# A nanobody against a bacterial antibiotic biosynthesis monooxygenase

The target, a bacterial antibiotic biosynthesis monooxygenase: MNPGIAAAQSEVTVVIDYRARPGNADACRRELTALAAIVVEREPDCHGIELLVDVDDPHRILLVERWSSRAAYFGPHLETPYLNDFRERAAGFVAGPPEIRCWASCDSFAPARPRPA

The starting nanobody: QVQLVESGGGLVQPGGSLRLSCAASGFTFSDYLFSWVRQAPGEGFEWVSSIMPDGETFDGDSAKGRFTTSRDDAKNTLYLQMSNLQPEDTGVYYCATYDMRELLFGRASWGQGTQVTVSS

Backbone model:
């Protein structure tokens, strides 16, 4: 591992881009919601999941997940029974393998508090 | 079609060493993530370690400092070098693999396991 990158290895954002099977947008969203709730409840290394639906295409669903490390995601998370169960059922509502990308958070920006009128 | 065969298990005394192998066939080995997972008698599965296609390894708490995971893409073989083995390391060790392009879709492929027994 590059020494200059070592400090950025701790926390990662995992972005997962799903496509629901035709006519299965609602089912896919419900399944992903149920899975996300279980993950956040049971896995302390998951610091949060945002589930987004494309405003122009309800079949496209994006998960933005914050994890304490790549090891937490690609290690024990992949072996959990609820993720294994989801994976085995996914062909029923997901059109194909989702795209997965890992990102290191470098910075974040938010507006100042609203000023009094 | 995807086949994984573990070997190298056996009986060893506490403090001893073993090297497990996982021979793979039926796919492009270099595109896959591999994990070692173990199961003690009457227990659930415990993640031991994982190795990425680029060779980066991730170790569980039980493996840190004692086990080394490696891969030989030319031989399509995954290895787990275990040292300073203790009775709590007893169990069946499995290799599992995930196509990085299909990681959250479909089943992981698992081998049939190899028994490791650590006892006096």
């Amino acid at each position: 591992m590059n020494p200059g990158i070592a400090a950025a290895q701790s926390e990662v954002t995992v972005v997962i881009d799903y496509r629901a099977r035709p006519g299965n947008a609602d089912a896919c969203r419900r399944e992903l919601t149920a899975l996300a709730a279980i993950v956040v409840e049971r896995e302390p290394d998951c610091h949060g999941i945002e589930l987004l639906v494309d405003v122009d295409d309800p079949h496209r669903i994006l998960l933005v997940e914050r994890w304490s490390s790549r090891a937490a995601y690609f290690g024990p998370h992949l072996e959990t029974p609820y993720l294994n169960d989801f994976r085995e059922r996914a062909a029923g509502f997901v059109a194909g393998p989702p795209e997965i990308r890992c990102w290191a958070s470098c910075d974040s920006f938010a507006p100042a508090r609203p000023r009094p009128a | 079609q995807v086949q994984l065969v573990e070997s190298g298990g056996g009986l060893v005394q506490p403090g001893g060493s073993l090297r497990l192998s996982c021979a793979a066939s039926g796919f492009t080995f270099s595109d896959y993530l591999f994990s070692w997972v173990r199961q003690a008698p009457g227990e659930g599965f415990e993640w031991v370690s994982s190795i990425m296609p680029d060779g980066e390894t991730f170790d569980g708490d039980s493996a840190k400092g004692r086990f080394t995971t490696s891969r030989d893409d030319a031989k399509n073989t995954l290895y787990l070098q275990m040292s300073n083995l203790q009775p709590e390391d007893t169990g069946v060790y499995y290799c599992a693999t995930y196509d990085m392009r299909e990681l959250l879709f479909g089943r992981a492929s698992w081998g049939q396991g190899t028994q490791v027994t650590v006892s006096s």

The target site combines a helical stretch from Arg70 to Ala90, a loop carrying Val94 to Pro98, and the strand residues Ile16, Tyr18 and Ile100. Much of it is nonpolar, with charges at Arg70, Glu79, Arg87 and Glu88. Numbering runs sequentially along each chain and follows no antibody scheme.

Of the nanobody's three binding loops, CDR1 and CDR2 gather around target Phe74, while CDR3 reaches from the helices to the loop and strands. Framework residues lie against target Gly75, Pro76 and Glu79.

All structures and changes in binding here are predictions, not measurements. Each variant is built on and compared with the baseline, the best design so far.

## 1. Leu103→Thr

From what the model says, Leu103→Thr likely diminishes binding greatly. In the baseline, this CDR3 leucine rests against target Phe74, Leu78 and Ile100, and its backbone hydrogen-bonds to target Arg87. The variant cannot be placed reliably on the target, so its contacts are unknown. Threonine is plausibly too short and polar for this hydrophobic patch, and leucine stays.

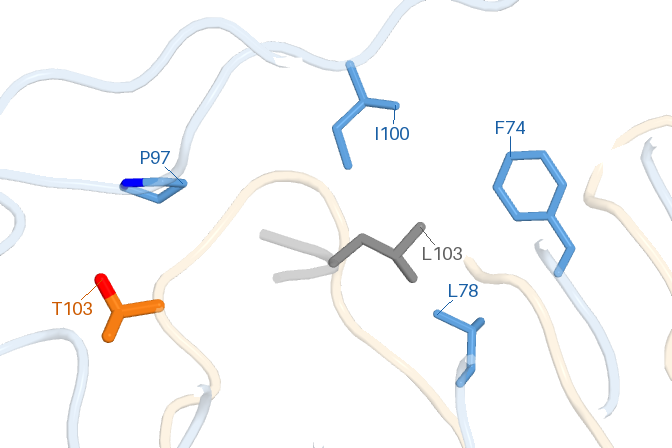
Leu103→Thr overlaid on the baseline's pose, with the old side chain gray, the new one orange, and target Phe74, Leu78, Pro97 and Ile100 blue. These views use one predicted model apiece and draw its polar contacts as dashes; the discussion ignores those that don't recur across predictions.

## 2. Phe58→Tyr + Gly106→Tyr + Ala108→Leu

Computed for Phe58→Tyr + Gly106→Tyr + Ala108→Leu: much weaker binding to the target. Beforehand, Phe58 in CDR2 lies against target Arg70, Ala71 and Phe74. In CDR3, Gly106 shares a backbone-to-backbone hydrogen bond with target Arg87, and Ala108 has no consistent partner. Every replacement adds bulk, so crowding is possible, but no dependable structure emerges and the cause cannot be assigned. None is kept.

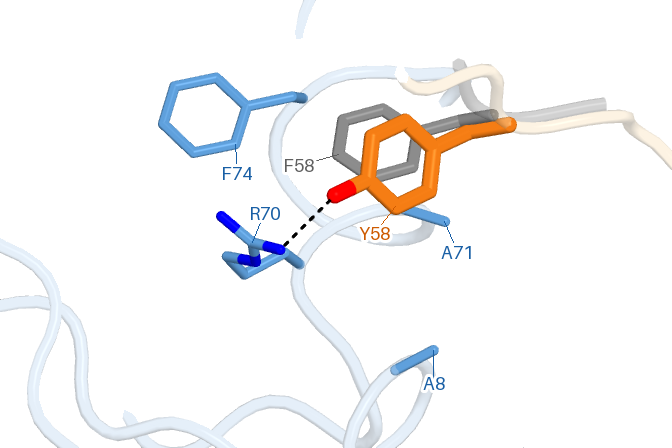
Phe58→Tyr with target Ala8, Arg70, Ala71 and Phe74.

## 3. Tyr32→His

Tyr32→His versus the baseline in predicted binding: advantage to the variant. Neither side chain at this CDR1 position keeps contact with the target. Elsewhere, nanobody Tyr98 gains a hydrogen bond to the backbone of target Leu78. The effect may therefore be indirect, though the contacts do not show how. His32 enters the baseline.

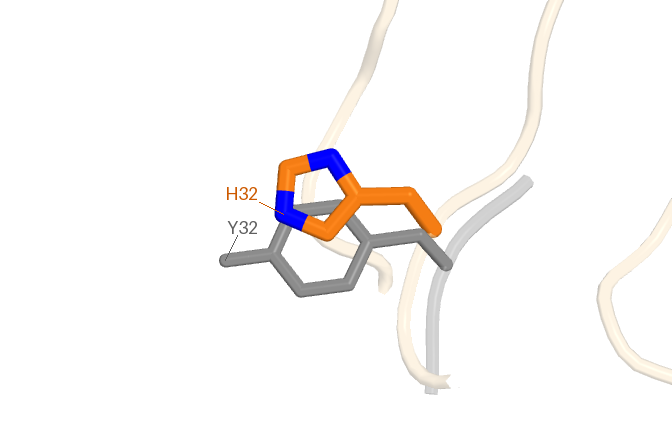
Tyr32→His, with no target residue near enough to draw.

## 4. Leu33→Val + Met52→Ile + Gly106→Thr

The model suggests that Leu33→Val + Met52→Ile + Gly106→Thr sharply diminishes binding. In the baseline, Leu33 in CDR1 and Met52 in CDR2 both meet target Phe74, and Leu33 also reaches Leu78. The new side chains all branch next to the backbone, which might disturb that packing or the bond from Gly106 to target Arg87. Without a trustworthy pose this remains conjecture. The baseline stands.

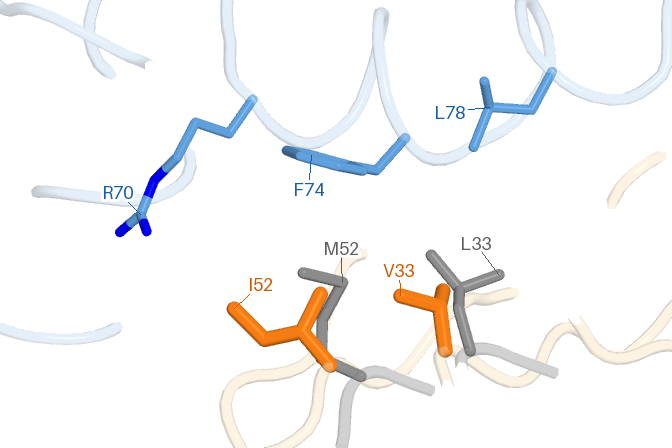
Leu33→Val + Met52→Ile with target Arg70, Phe74 and Leu78.

## 5. Thr57→Val + Glu102→Leu + Gly106→Glu

Computed for Thr57→Val + Glu102→Leu + Gly106→Glu: tighter binding. Position 57 in CDR2 has no stable target contact before or after. In CDR3, Leu102 lies against target Pro97 as glutamate did, and may suit that nonpolar ring better. Glu106 still bonds to target Arg87 through its own backbone.

Nanobody Leu103 recovers its backbone bond to target Arg87, and Arg107 now meets target Asn84. In exchange, Leu33 loses target Leu78, while Ser35 and Trp47 lose target Glu79. No single replacement can be credited, and all three carry forward.

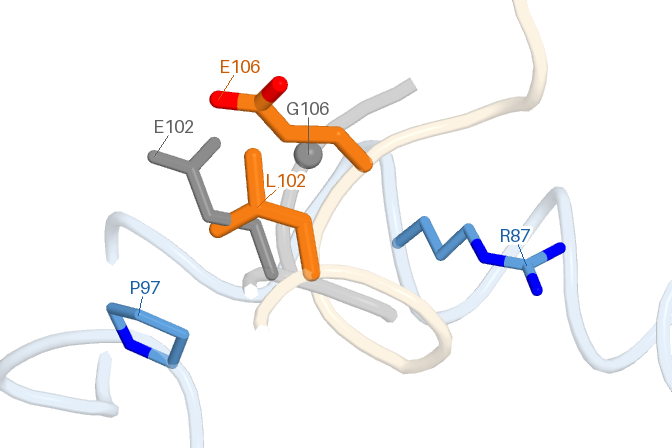
Glu102→Leu + Gly106→Glu with target Arg87 and Pro97.

## 6. Tyr98→Leu

For Tyr98→Leu, the predicted binding advantage goes to the baseline. This CDR3 tyrosine packs against target Leu78, Glu79 and Arg87, and hydrogen-bonds to Glu79 and the Leu78 backbone. Leucine retains only the packing with Leu78, and nanobody Phe58 also loses a contact with target Ala8. The ring's reach and its hydroxyl probably both matter. Tyr98 stays.

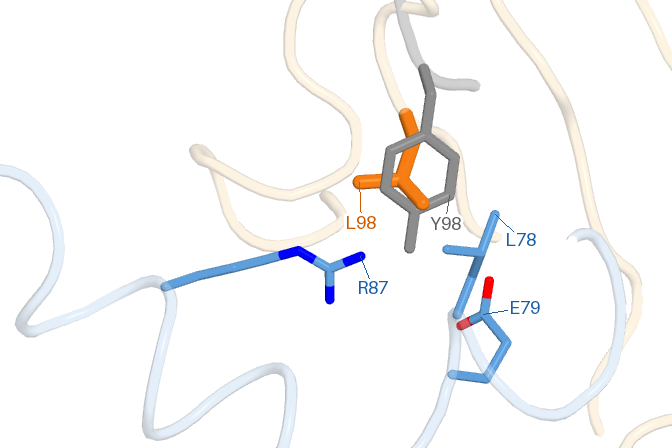
Tyr98→Leu with target Leu78, Glu79 and Arg87.

## 7. Leu33→Phe + Tyr98→Arg + Leu104→Met

According to the model, Leu33→Phe + Tyr98→Arg + Leu104→Met likely diminishes binding greatly. Phe33 keeps target Phe74 and adds Leu78. Arg98 preserves the bond to the target Leu78 backbone and forms a salt bridge with Glu79, but gives up tyrosine's packing and brings positive charge near target Arg87. In CDR3, Met104 keeps target Leu83, Pro98 and Ile100 but loses Ile16. Repulsion and lost packing may outweigh the gains, although their effects cannot be separated. The variant is dropped.

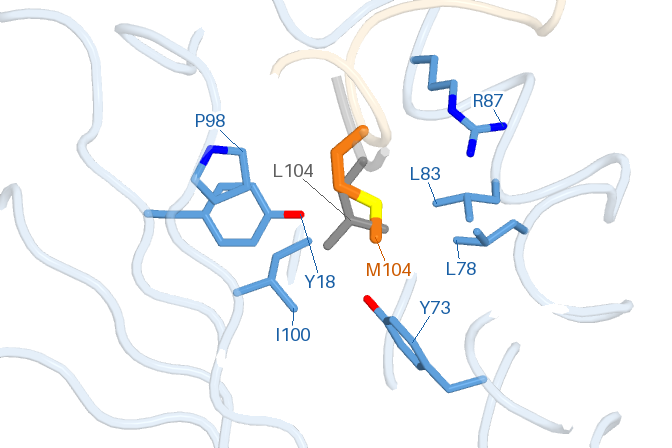
Leu104→Met with target Tyr18, Tyr73, Leu78, Leu83, Arg87, Pro98 and Ile100.

## 8. Phe105→Leu

Computed for Phe105→Leu: tighter binding to the target. The CDR3 phenylalanine spreads across target Ala90, Ala91, Val94, Gly96 and Pro97, whereas leucine settles against Val94 and Pro98. Nanobody Arg101 gains target Pro97, and Phe58 loses target Ala8. The smaller side chain may fit this target loop more comfortably despite touching less of it. Leu105 joins the baseline.

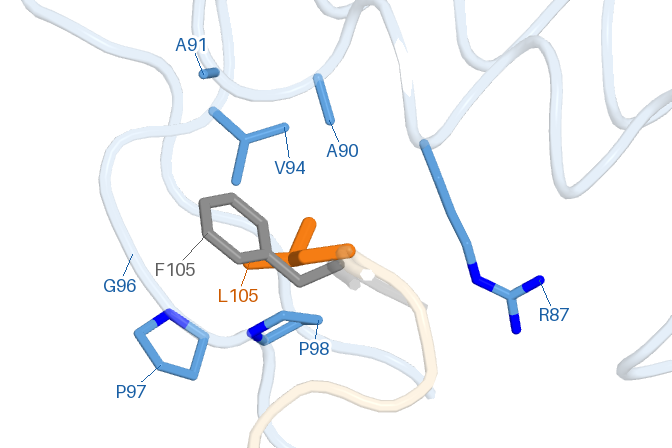
Phe105→Leu with target Ala90, Ala91, Val94, Gly96, Pro97 and Pro98.

## 9. Ser50→Ala

Ser50→Ala versus the baseline in predicted binding: a tie. This CDR2 serine only grazes target Phe74 and Gly75, and alanine grazes Phe74 alone. Nanobody Arg101 loses target Pro97 with no evident cost. The hydroxyl seems to contribute little, and the baseline is unchanged.

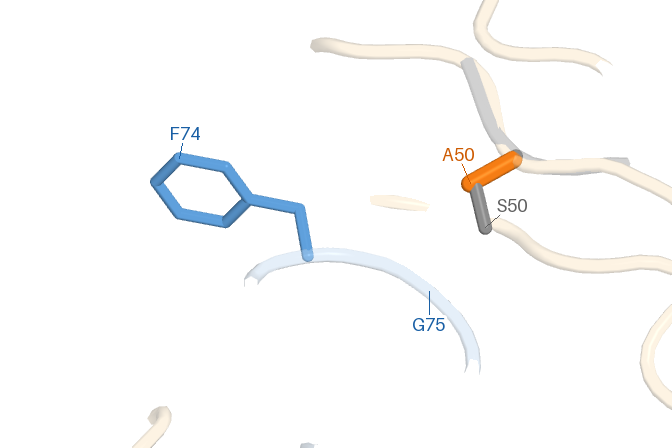
Ser50→Ala with target Phe74 and Gly75.

## 10. Met52→Val

From what the model says, Met52→Val likely has little effect on binding. Methionine reaches target Phe74, while the shorter valine makes no lasting contact. That packing appears dispensable, perhaps because nanobody Leu33 and Phe58 also cover the ring. Met52 remains.

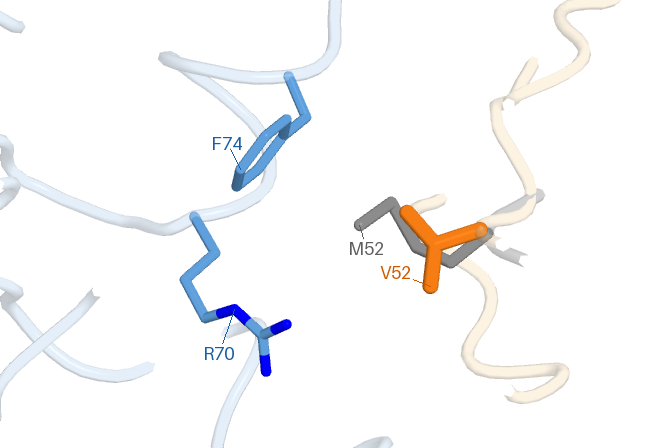
Met52→Val with target Arg70 and Phe74.

## 11. Ala108→Gly

Computed for Ala108→Gly: essentially unaltered binding. Alanine brushes target Glu79, and glycine gives up that slight contact. Nanobody Leu33 regains target Leu78, and Tyr98 shifts its packing from target Arg87 to Glu79. The methyl group seems unimportant, but with no gain the replacement is not kept.

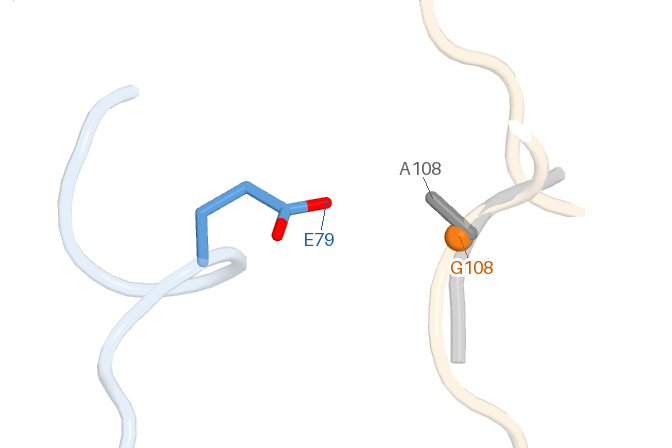
Ala108→Gly with target Glu79.

## 12. Ala108→Pro

Ala108→Pro against the baseline is a tie in modelled binding. Proline lightly touches target Asn84 and Arg87 in place of Glu79. Nanobody Ser35 gains a hydrogen bond to target Glu79, Phe58 meets target Ala8, and Arg107 packs against target Glu88, while Tyr98 loses target Arg87. Added contacts need not improve a prediction, and Ala108 stays.

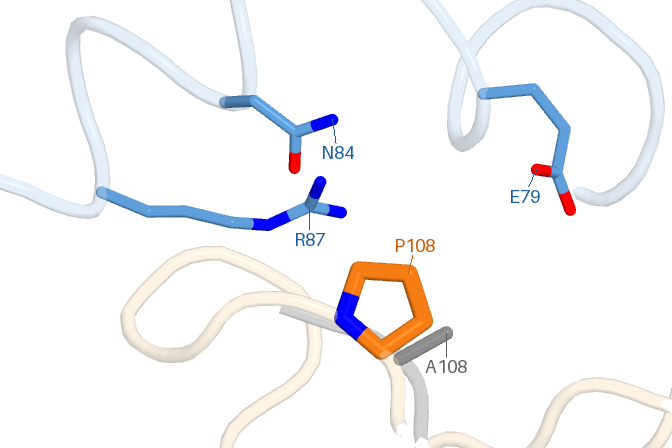
Ala108→Pro with target Glu79, Asn84 and Arg87.

## 13. Glu106→Trp

The model indicates that Glu106→Trp likely diminishes binding severely. Tryptophan lies against target Gly96, but the backbone hydrogen bond to target Arg87 disappears, and nanobody Arg101 loses target Pro97. Glycine and glutamate both support a bond to Arg87, so the bulky ring may be displacing the CDR3 backbone. Losing negative charge near that arginine could also contribute. Glu106 is retained.

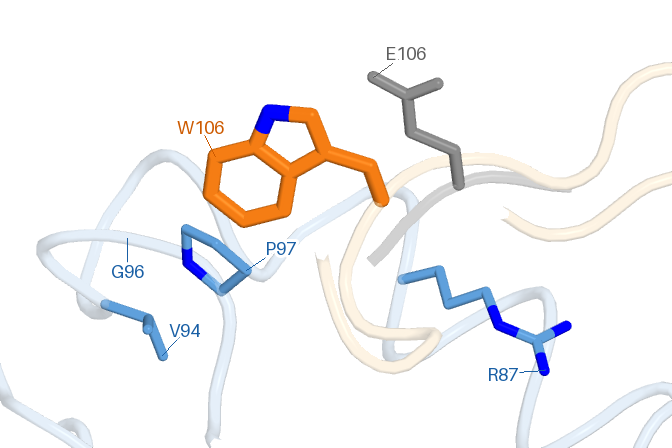
Glu106→Trp with target Arg87, Val94, Gly96 and Pro97.

## 14. Arg107→Gly

Computed for Arg107→Gly: about the same binding. This CDR3 arginine rests on target Asn84 and forms a salt bridge with Glu88, whereas glycine merely skims Asn84 and Arg87. Nanobody Tyr98 also loses its packing with target Arg87. The salt bridge apparently adds little, perhaps because water competes for both charges. The baseline keeps Arg107.

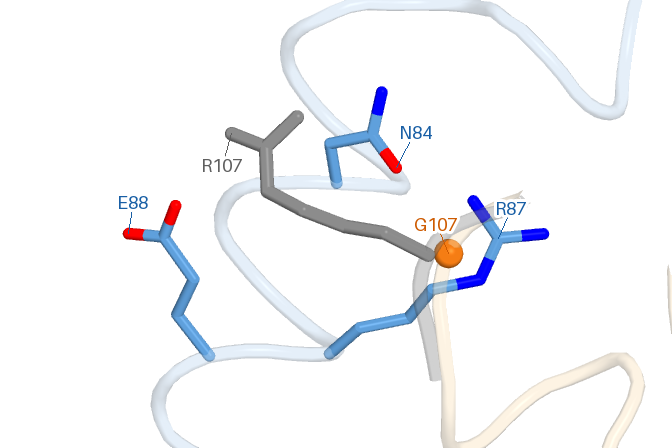
Arg107→Gly with target Asn84, Arg87 and Glu88.

## 15. Leu104→Glu

Leu104→Glu versus the baseline in predicted binding: advantage to the baseline. Leucine sits among target Ile16, Leu83, Pro98 and Ile100. Glutamate hydrogen-bonds to target Tyr18 and Tyr73 and packs against Tyr18 and Pro98. Nanobody Tyr98 and Arg101 also lose target Arg87 and Pro97, respectively. The new bonds probably fail to repay the lost packing and the cost of burying a charge. Leu104 stays.

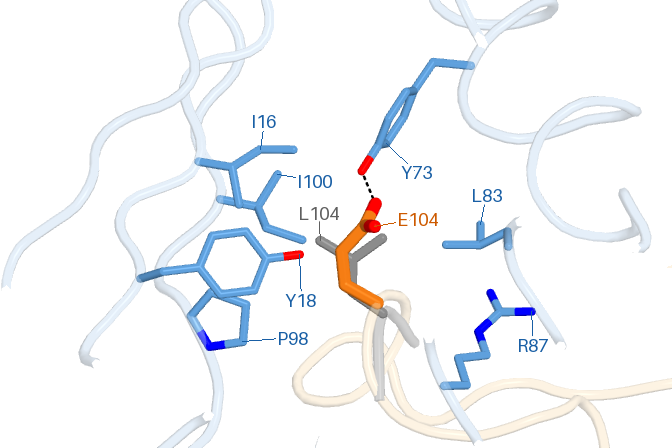
Leu104→Glu with target Ile16, Tyr18, Tyr73, Leu83, Pro98 and Ile100.

## 16. Leu103→Asn + Leu104→Phe + Ala108→Val

By the model's account, Leu103→Asn + Leu104→Phe + Ala108→Val likely diminishes binding greatly. In the baseline, Leu103 lies against target Leu78 and Ile100, Leu104 fills the neighboring nonpolar pocket, and Ala108 is peripheral. The variant has no reliable placement. Asparagine may be too polar, as threonine seems to be in variant 1, and phenylalanine may be too large, but neither is tested alone. Nothing carries forward.

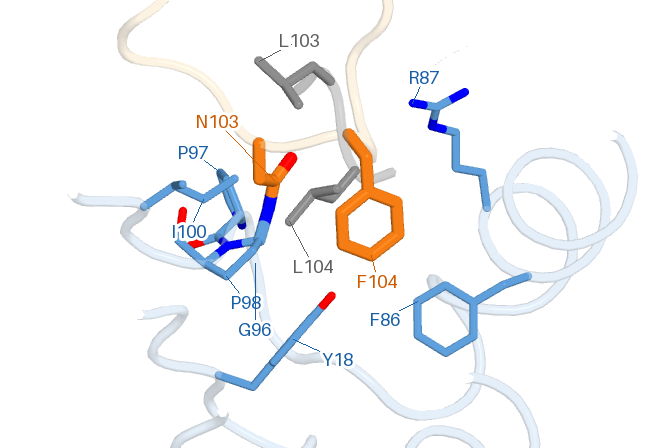
Leu103→Asn + Leu104→Phe with target Tyr18, Phe86, Arg87, Gly96, Pro97, Pro98 and Ile100.

## The final design and what the target favors

The best design is variant 8: QVQLVESGGGLVQPGGSLRLSCAASGFTFSDHLFSWVRQAPGEGFEWVSSIMPDGEVFDGDSAKGRFTTSRDDAKNTLYLQMSNLQPEDTGVYYCATYDMRLLLLERASWGQGTQVTVSS

It carries Tyr32→His + Thr57→Val + Glu102→Leu + Phe105→Leu + Gly106→Glu. Its predicted binding is far better than that of the starting nanobody, and its interface is modelled with confidence.

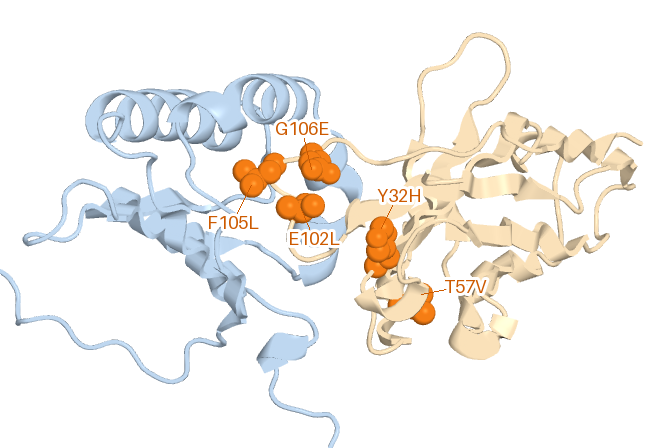
The whole final complex, with the target pale blue, the nanobody pale orange, and side chains that differ from the start as orange spheres.

The predictions favor a CDR3 that presents medium-sized hydrophobic side chains: Leu103 against target Leu78 and Ile100, Leu104 among target Ile16, Leu83, Pro98 and Ile100, and Leu105 against target Val94 and Pro98. They also favor Tyr98, which combines packing with hydrogen bonds to target Leu78 and Glu79, and a residue at 106 whose backbone can bond to target Arg87. His32 helps the prediction without a steady contact, while Val57, Leu102 and Glu106 are supported only as a group.

Nanobody Leu33, Trp47, Glu56 and Phe58 cover the target from Arg70 to Pro76, though none is tested alone. Positions 50, 52, 107 and 108 tolerate the single replacements tried. The predictions argue against trading Tyr98 for leucine, and against a small polar residue at 103, a negative charge at 104 or a bulky aromatic ring at 106.